# Nanobody mutations against a thioesterase domain-containing protein

Target, a thioesterase domain-containing protein from Pseudomonadota: MSERFFEAIAAGKLPPPECAKTLGLEIIAYDLDAHTVELGFDGKPEFANPIGIVQGGFLSAMLDDCMGLASATMMNVGEFAPTLALNVQFHRPAKIGKLKGFGRVTMRGKEIFHLAGELFQDDKLVATANATSLFRKIAL

Starting nanobody, numbered sequentially along the chain: QVQLVESGGGLVQAGGSLRLSCAASGFSFSTHFGYWYRQAPGKEREWVAAITPALGEAEYADSVKGRFTISRDNAKNTVYLQMNSLKPEDTAVYYCYVNRGEKYWGQGTQVTVSA

Modelled complex:
């Protein structure tokens, strides 16, 4: 019997990946029925340009994590969904500091997840995204 | 202190419509997902709809797609569920729900759909 991905996280069985540590990822909340997640992130000084604005590429990685963990609400341990396309719109500059992101599954086909995300700083919308990802199962 | 207060339930004939409201205090629906759940007699509580914090985009359970619409009024900090083309199987207590790391449920509002 396959273990649900978020059950394994709750039991402490899955170490965070290094990219999650780099982004300061924290799981704040999720809903396994609605397929939604709320994540915290650190906009670190090393992510910023010389005037203190967090580079868009790092914000895009945060949104990719939001959407990726949203797809994981539909997966078991040993399944994964690499991103095929990521489209990000930047609405406001982000400063060094904490960010909060939201991810959701908008549609699941047989092989393709369709995903969306919203990223906030200080309760203001900073960026939005949509993505597609390819469902894969790791063979034993 | 987080509070969620549902209203708008009642008795309606099949094919009819109702609009539920959920007024919130202690947090803002503009910074959190808002949810509707329902629980029919003798059944487990089931998810109905969700609305995103910034864009106000919606997701629905398959059983209600095309019939129900979730929406939000930020000025009133209130989430709505417009229920159209109601069926007897929609009879349930409807709950407003938010998860902020801690789970918060309203006390529920009864919807009864007669044949």
């Amino acid at each position: 019997m396959s273990e649900r991905f978020f059950e394994a996280i709750a039991a402490g069985k899955l170490p965070p990946p290094e990219c999650a540590k780099t982004l300061g990822l924290e799981i704040i909340a999720y809903d396994l029925d609605a397929h939604t997640v709320e994540l915290g992130f650190d906009g670190k000084p090393e992510f910023a340009n010389p005037i203190g604005i967090v580079q868009g590429g790092f914000l895009s990685a945060m949104l990719d994590d939001c959407m990726g963990l949203a797809s994981a609400t539909m997966m078991n341990v040993g399944e994964f969904a690499p991103t095929l396309a990521l489209n990000v719109q930047f609405h406001r500059p982000a400063k060094i500091g904490k960010l909060k992101g939201f991810g959701r599954v908008t549609m699941r086909g047989k092989e393709i997840f369709h995903l969306a995300g919203e990223l906030f700083q200080d309760d203001k919308l900073v960026a939005t995204a949509n993505a597609t990802s390819l469902f894969r199962k790791i063979a034993l | 202190q987080v509070q969620l207060v549902e209203s708008g339930g009642g008795l309606v004939q099949a094919g009819g419509s109702l609009r539920l409201s959920c007024a919130a205090s202690g947090f803002s629906f503009s910074t959190h997902f808002g949810y509707w759940y329902r629980q029919a007699p003798g059944k487990e509580r089931e998810w109905v709809a969700a609305i995103t914090p910034a864009l106000g985009e919606a997701e629905y359970a398959d059983s209600v797609k095309g019939r129900f619409t979730i929406s939000r009024d930020n000025a009133k900090n209130t989430v709505y569920l417009q229920m159209n083309s109601l069926k007897p199987e929609d009879t349930a207590v409807y709950y407003c729900y938010v998860n902020r790391g801690e789970k918060y449920w309203g006390q529920g509002t009864q919807v009864t759909v007669s044949a």

All structures and binding outcomes described here are computed predictions, not measurements.

## 1. What does G101→D do in CDR3?

Predicted affinity decreases sharply, so the starting nanobody remains the parent sequence. The binder's G101 only grazes the target's I28 and A29, and aspartate makes no lasting contact. So small a loss hardly explains the result. The loop may need glycine's flexibility, or the added charge may suit this acidic part of the target poorly.

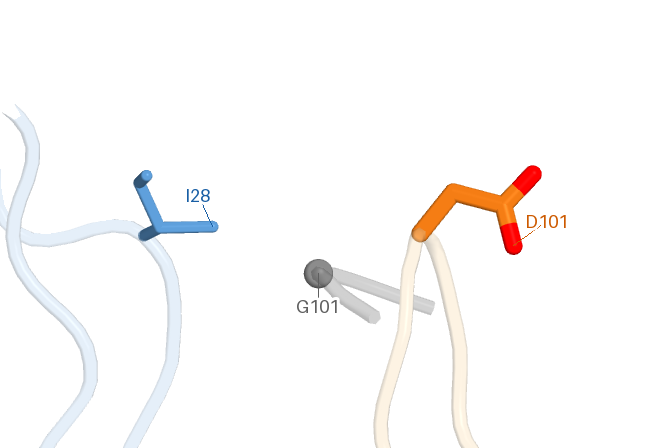
G101→D beside the target's I28, with the old residue in gray, the new one in orange and target residues in blue. The close-ups each come from a single predicted structure, whose polar contacts are dashed; the discussion ignores those that don't recur across predictions.

## 2. How does Y97→W in CDR3 affect the complex?

The modelled interaction gets much weaker, and the mutation is dropped. The binder's Y97 lightly brushes the target's D31, whereas the tryptophan variant cannot be placed reliably on the target. The larger ring may not fit, but there are no dependable new contacts to confirm this.

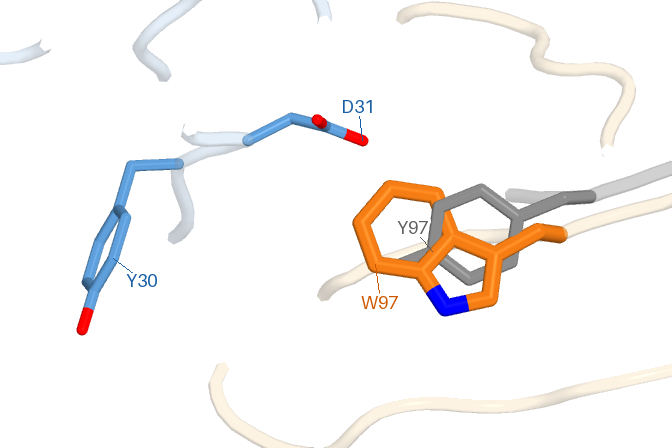
Y97→W with the target's Y30 and D31.

## 3. What follows from P53→W in CDR2?

This mutation is predicted to be severely damaging and is not kept. The binder's P53 rests against the target's F102 and F120, and with tryptophan the binding arrangement becomes uncertain. Proline offers aromatic rings a compact nonpolar surface while restraining the backbone, and replacing it plausibly sacrifices both benefits.

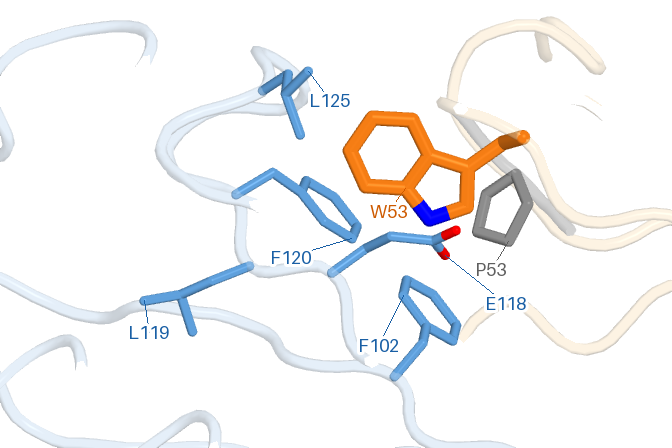
P53→W among the target's F102, E118, F120 and L125.

## 4. What happens with F33→W and Y35→F in CDR1?

Predicted affinity decreases steeply, and the parent sequence stands. The binder's F33 lies against the target's T36 and F102. Its Y35 contacts the target's D31 and A34 and hydrogen-bonds to T36. The variant has no trustworthy modelled position. Tryptophan adds bulk and phenylalanine lacks the hydrogen-bonding hydroxyl, so either mutation could be responsible.

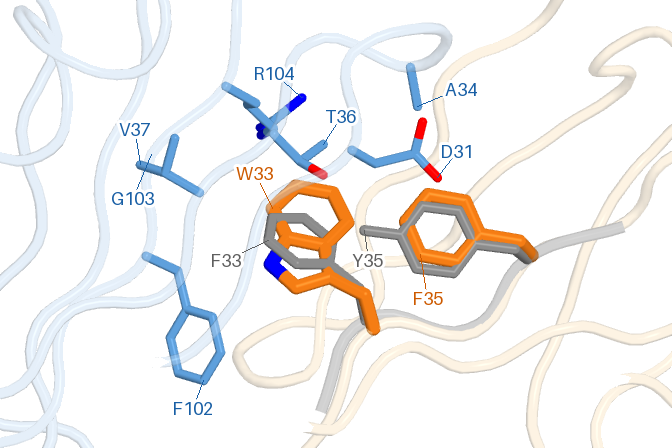
F33→W and Y35→F near the target's D31, A34, T36 and F102.

## 5. How does the nanobody respond to E59→Y in CDR2?

Its modelled interaction gets far weaker, so glutamate stays. The binder's E59 lies along the target's R104 and forms a salt bridge with it, while the tyrosine variant finds no convincing fit. Tyrosine can stack against arginine but cannot balance its charge, which suggests that the ionic pairing matters here.

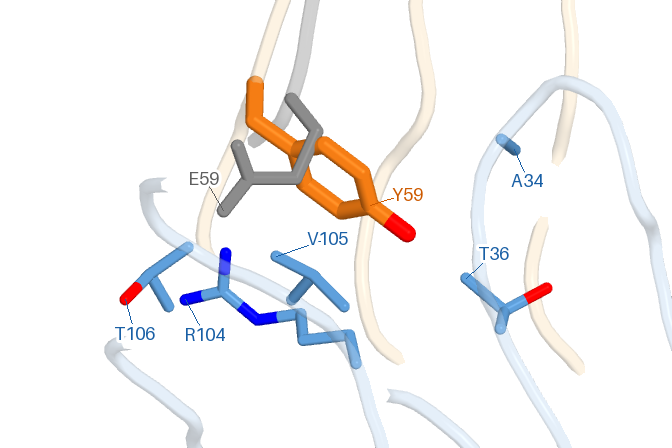
E59→Y near the target's T36, R104 and T106.

## 6. What comes of pairing L55→Y with E57→Q in CDR2?

The pair is predicted to be highly damaging and is discarded. The binder's L55 touches the target's E118 and T128, and its backbone hydrogen-bonds to E118. The binder's E57 forms a salt bridge with the target's R104. How the variant would sit is unclear. Glutamine removes the charge and tyrosine may crowd the loop, but their effects cannot be separated.

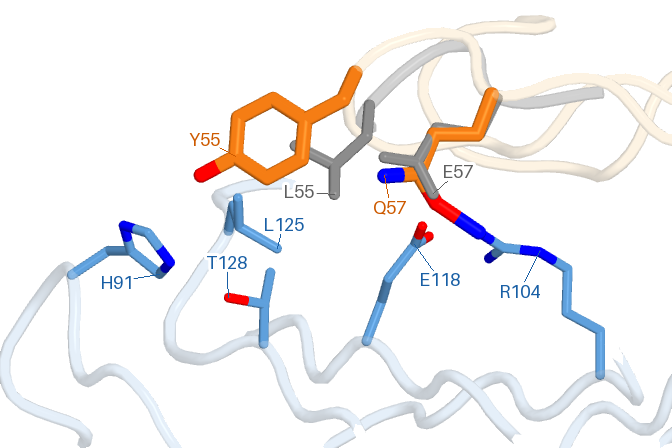
L55→Y and E57→Q with the target's R104, E118 and T128.

## 7. What do Y35→K in CDR1 and Y97→V in CDR3 do together?

Predicted affinity decreases greatly, and neither mutation is retained. The binder's K35 forms a salt bridge with the target's D31, contacts A34 and T36, and preserves the hydrogen bond to T36. Valine loses the light contact that Y97 makes with the target's D31.

Elsewhere, the binder's F33 gains contact with the target's R104, Y37 settles against the target's D33, and N99 hydrogen-bonds to the backbone of the target's Y30. The binder's E57 stops lying along R104. These mostly favorable-looking changes do not explain the outcome. One or both tyrosine rings may provide support that the replacements cannot.

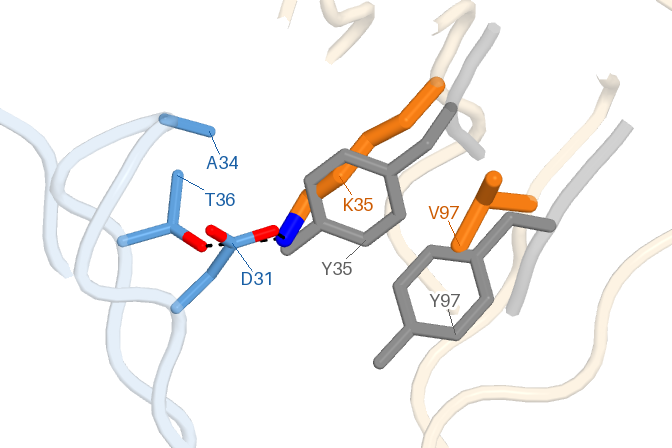
Y35→K and Y97→V with the target's D31, A34 and T36.

## 8. What is the effect of F33→L in CDR1 with A54→W in CDR2?

The modelled interaction gets dramatically weaker, leaving the parent sequence unchanged. The binder's F33 covers the target's T36 and F102, while A54 nestles against the target's F120 and L125 and hydrogen-bonds to E118 through its backbone. No reliable complex emerges for the variant. Losing the ring at 33 could hurt, as could putting a large side chain in alanine's place.

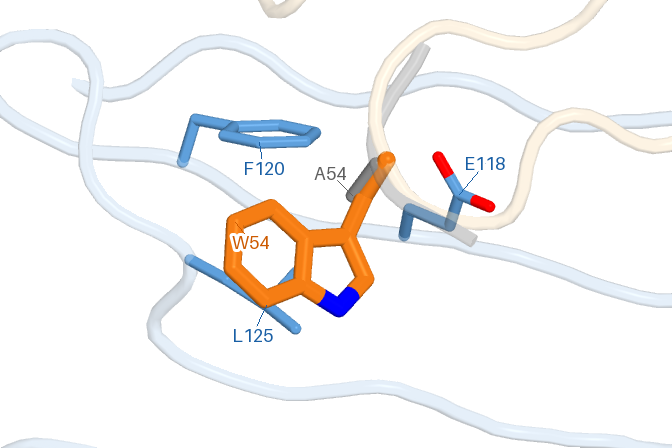
A54→W beside the target's E118, F120 and L125.

## 9. How do F33→Y in CDR1 and P53→Q in CDR2 fare?

Together they are predicted to be very damaging, and both are set aside. The binder's F33 and P53 share the target's F102, with F33 also meeting T36 and P53 meeting F120. The variant's placement is too uncertain to interpret. Both replacements bring polar groups to a largely nonpolar patch. Losing proline would fit trial 3, though tyrosine may also contribute.

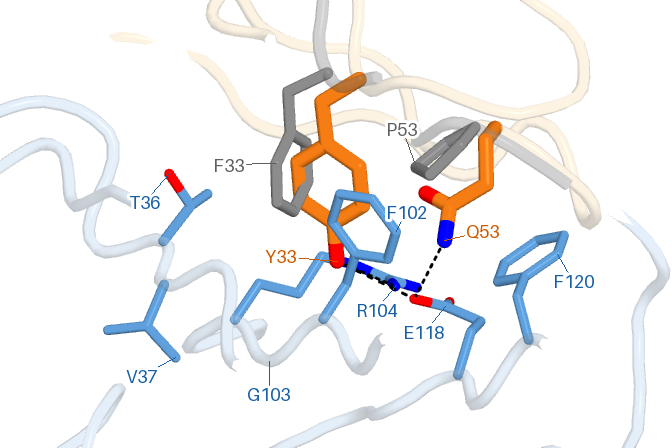
F33→Y and P53→Q near the target's T36, F102 and F120.

## 10. Where do T31→A and Y35→R in CDR1 lead?

Predicted affinity decreases by a wide margin, so the parent sequence is retained. The binder's T31 contacts the target's D123, and Y35 engages the target's D31, A34 and T36. Arginine could in principle pair with the target's D31, but the variant has no well-defined binding position. Tyrosine's shape may matter more than charge, although the shorter side chain at 31 could share the blame.

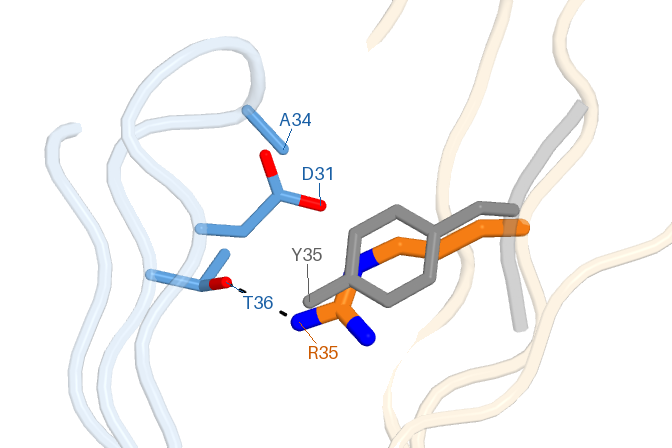
Y35→R near the target's D31, A34 and T36.

## 11. What does T31→L do in CDR1?

The modelled interaction gets stronger, and this variant becomes the parent sequence. Like threonine, the binder's L31 contacts the target's D123, and neighboring H32 gains a hydrogen bond to the target's E38. Meanwhile, the binder's L55 loses its packing and backbone hydrogen bond with the target's E118, and E57 loses its salt bridge to R104. This mixed exchange does not clearly explain the gain, though leucine's larger nonpolar surface may help seat the loop.

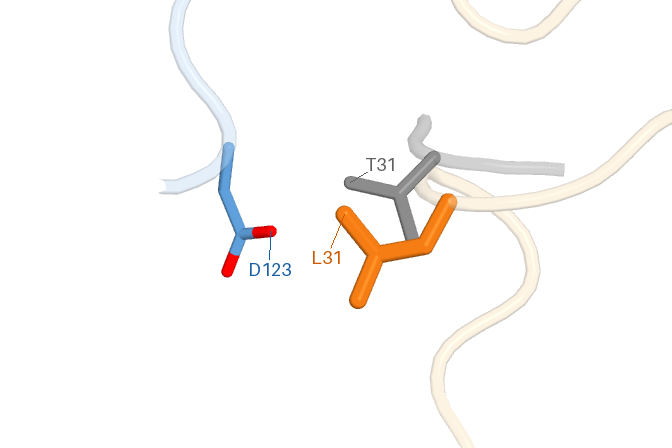
T31→L beside the target's D123.

## 12. What happens with S30→R and H32→S in CDR1?

The pair is predicted to be advantageous and joins L31 in the parent sequence. The binder's S30 has no lasting contact, whereas arginine just reaches the target's F120. Serine at 32 gives up histidine's hydrogen bond to the target's E38 and skims F102.

The larger changes lie elsewhere. The binder's L31 now also rests against the target's F120, and L55 recovers its packing and backbone hydrogen bond with E118, although E57 loses packing against R104. The loops may be settling into a better fit, but neither mutation can be credited alone.

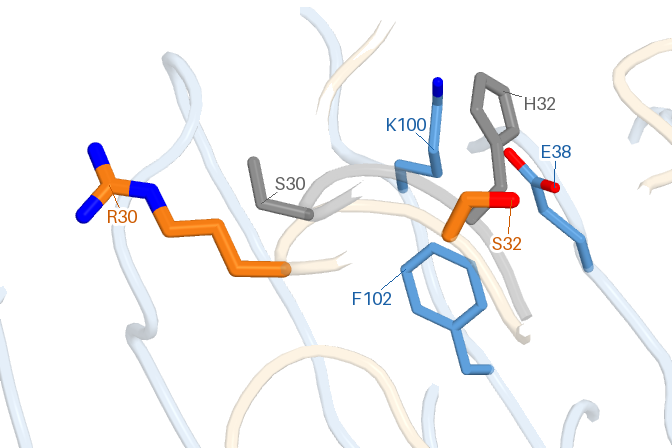
S30→R and H32→S with the target's E38, K100 and F102.

## 13. What is the effect of L31→T in CDR1?

Predicted affinity decreases, so leucine stays. Threonine keeps the contact with the target's D123 but loses the one with F120. Leucine is thus favored with either set of neighbors, and here its longer hydrocarbon side chain probably helps by reaching the aromatic ring.

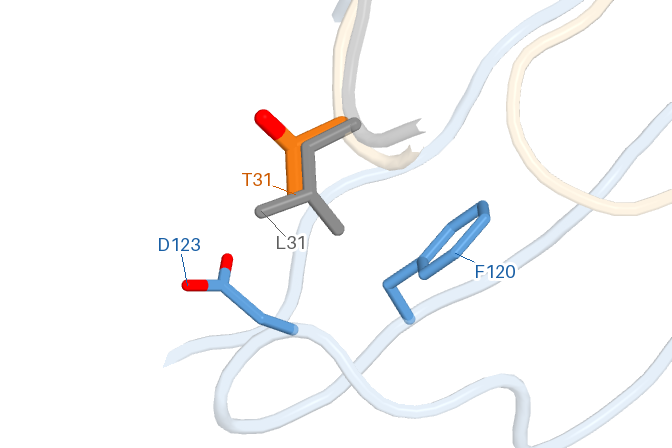
L31→T with the target's F120 and D123.

## 14. How do A54→Y and E57→W in CDR2 play out?

The modelled interaction gets much weaker, and both are rejected. The binder's Y54 contacts the target's F102, F120 and D123 and hydrogen-bonds to D123, but lacks alanine's contact with L125 and backbone hydrogen bond to E118. Tryptophan lies against the target's R104 and E118, replacing the salt bridge to R104 that E57 again makes in the parent sequence.

The binder's Y37 and L55 gain contacts with the target's D33 and L125, respectively. However, L31 loses the target's F120 and D123, and T52 loses its hydrogen bond to E118. The new rings seem to displace well-matched interactions, with each mutation's share unresolved.

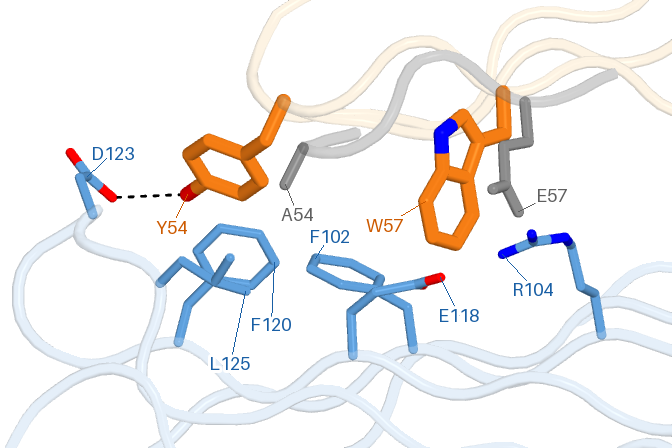
A54→Y and E57→W among the target's F102, R104, E118, F120 and D123.

## 15. What results from R30→K and Y35→L in CDR1?

This combination is predicted to be strongly damaging and is not carried forward. The binder's K30 grazes the target's F120 much as arginine does. Leucine at 35 still touches the target's D31 but loses A34 and the hydrogen bond to T36. That makes Y35→L the likelier cause, though it is not tested alone.

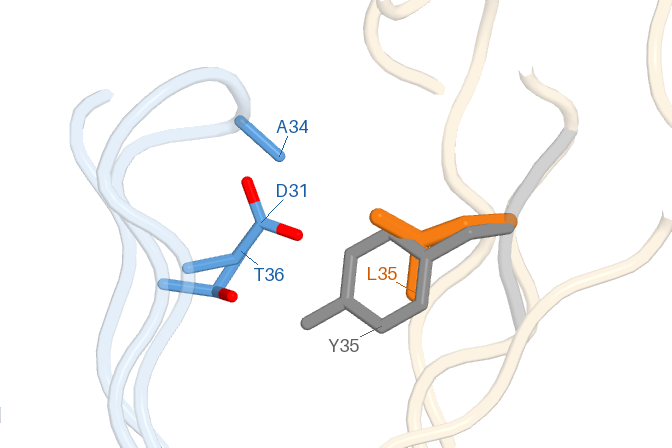
Y35→L near the target's D31, A34 and T36.

## What does this target want from a binder?

The best design comes from trial 12 and carries S30→R, T31→L and H32→S. Its predicted affinity is far higher than the starting nanobody's, and its interface is modelled with confidence.

Final sequence: QVQLVESGGGLVQAGGSLRLSCAASGFSFRLSFGYWYRQAPGKEREWVAAITPALGEAEYADSVKGRFTISRDNAKNTVYLQMNSLKPEDTAVYYCYVNRGEKYWGQGTQVTVSA

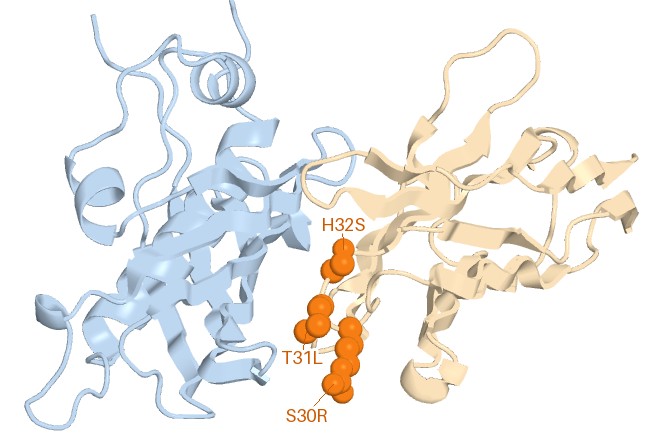
The final complex, with the target in pale blue, the binder in pale orange and the side chains that differ from the start as orange spheres.

The predictions favor closely fitting nonpolar side chains over the target's F102, F120 and L125: leucine at binder position 31, phenylalanine at 33, proline at 53 and alanine at 54. The binder's R30 and S32 are favored as a pair, despite making little direct contact.

Around this patch, the preferred design matches the target's polar groups. The binder's E57 and E59 pair with the target's R104, while T52 and the backbone at A54 and L55 hydrogen-bond to E118. Tyrosine at 35 supplies a ring against the target's D31 and A34 and a hydrogen bond to T36. Every variant replacing it fares much worse, though always with a second mutation. The binder's Y37, W47 and N99, never mutated here, complete the interface along the target's A29, D31, D33 and A34.

The predictions argue against bulky aromatics at binder positions 53 and 54, removing the negative charges facing the target's R104, and the replacements tried at Y97 and G101, even though those two residues hardly touch the target.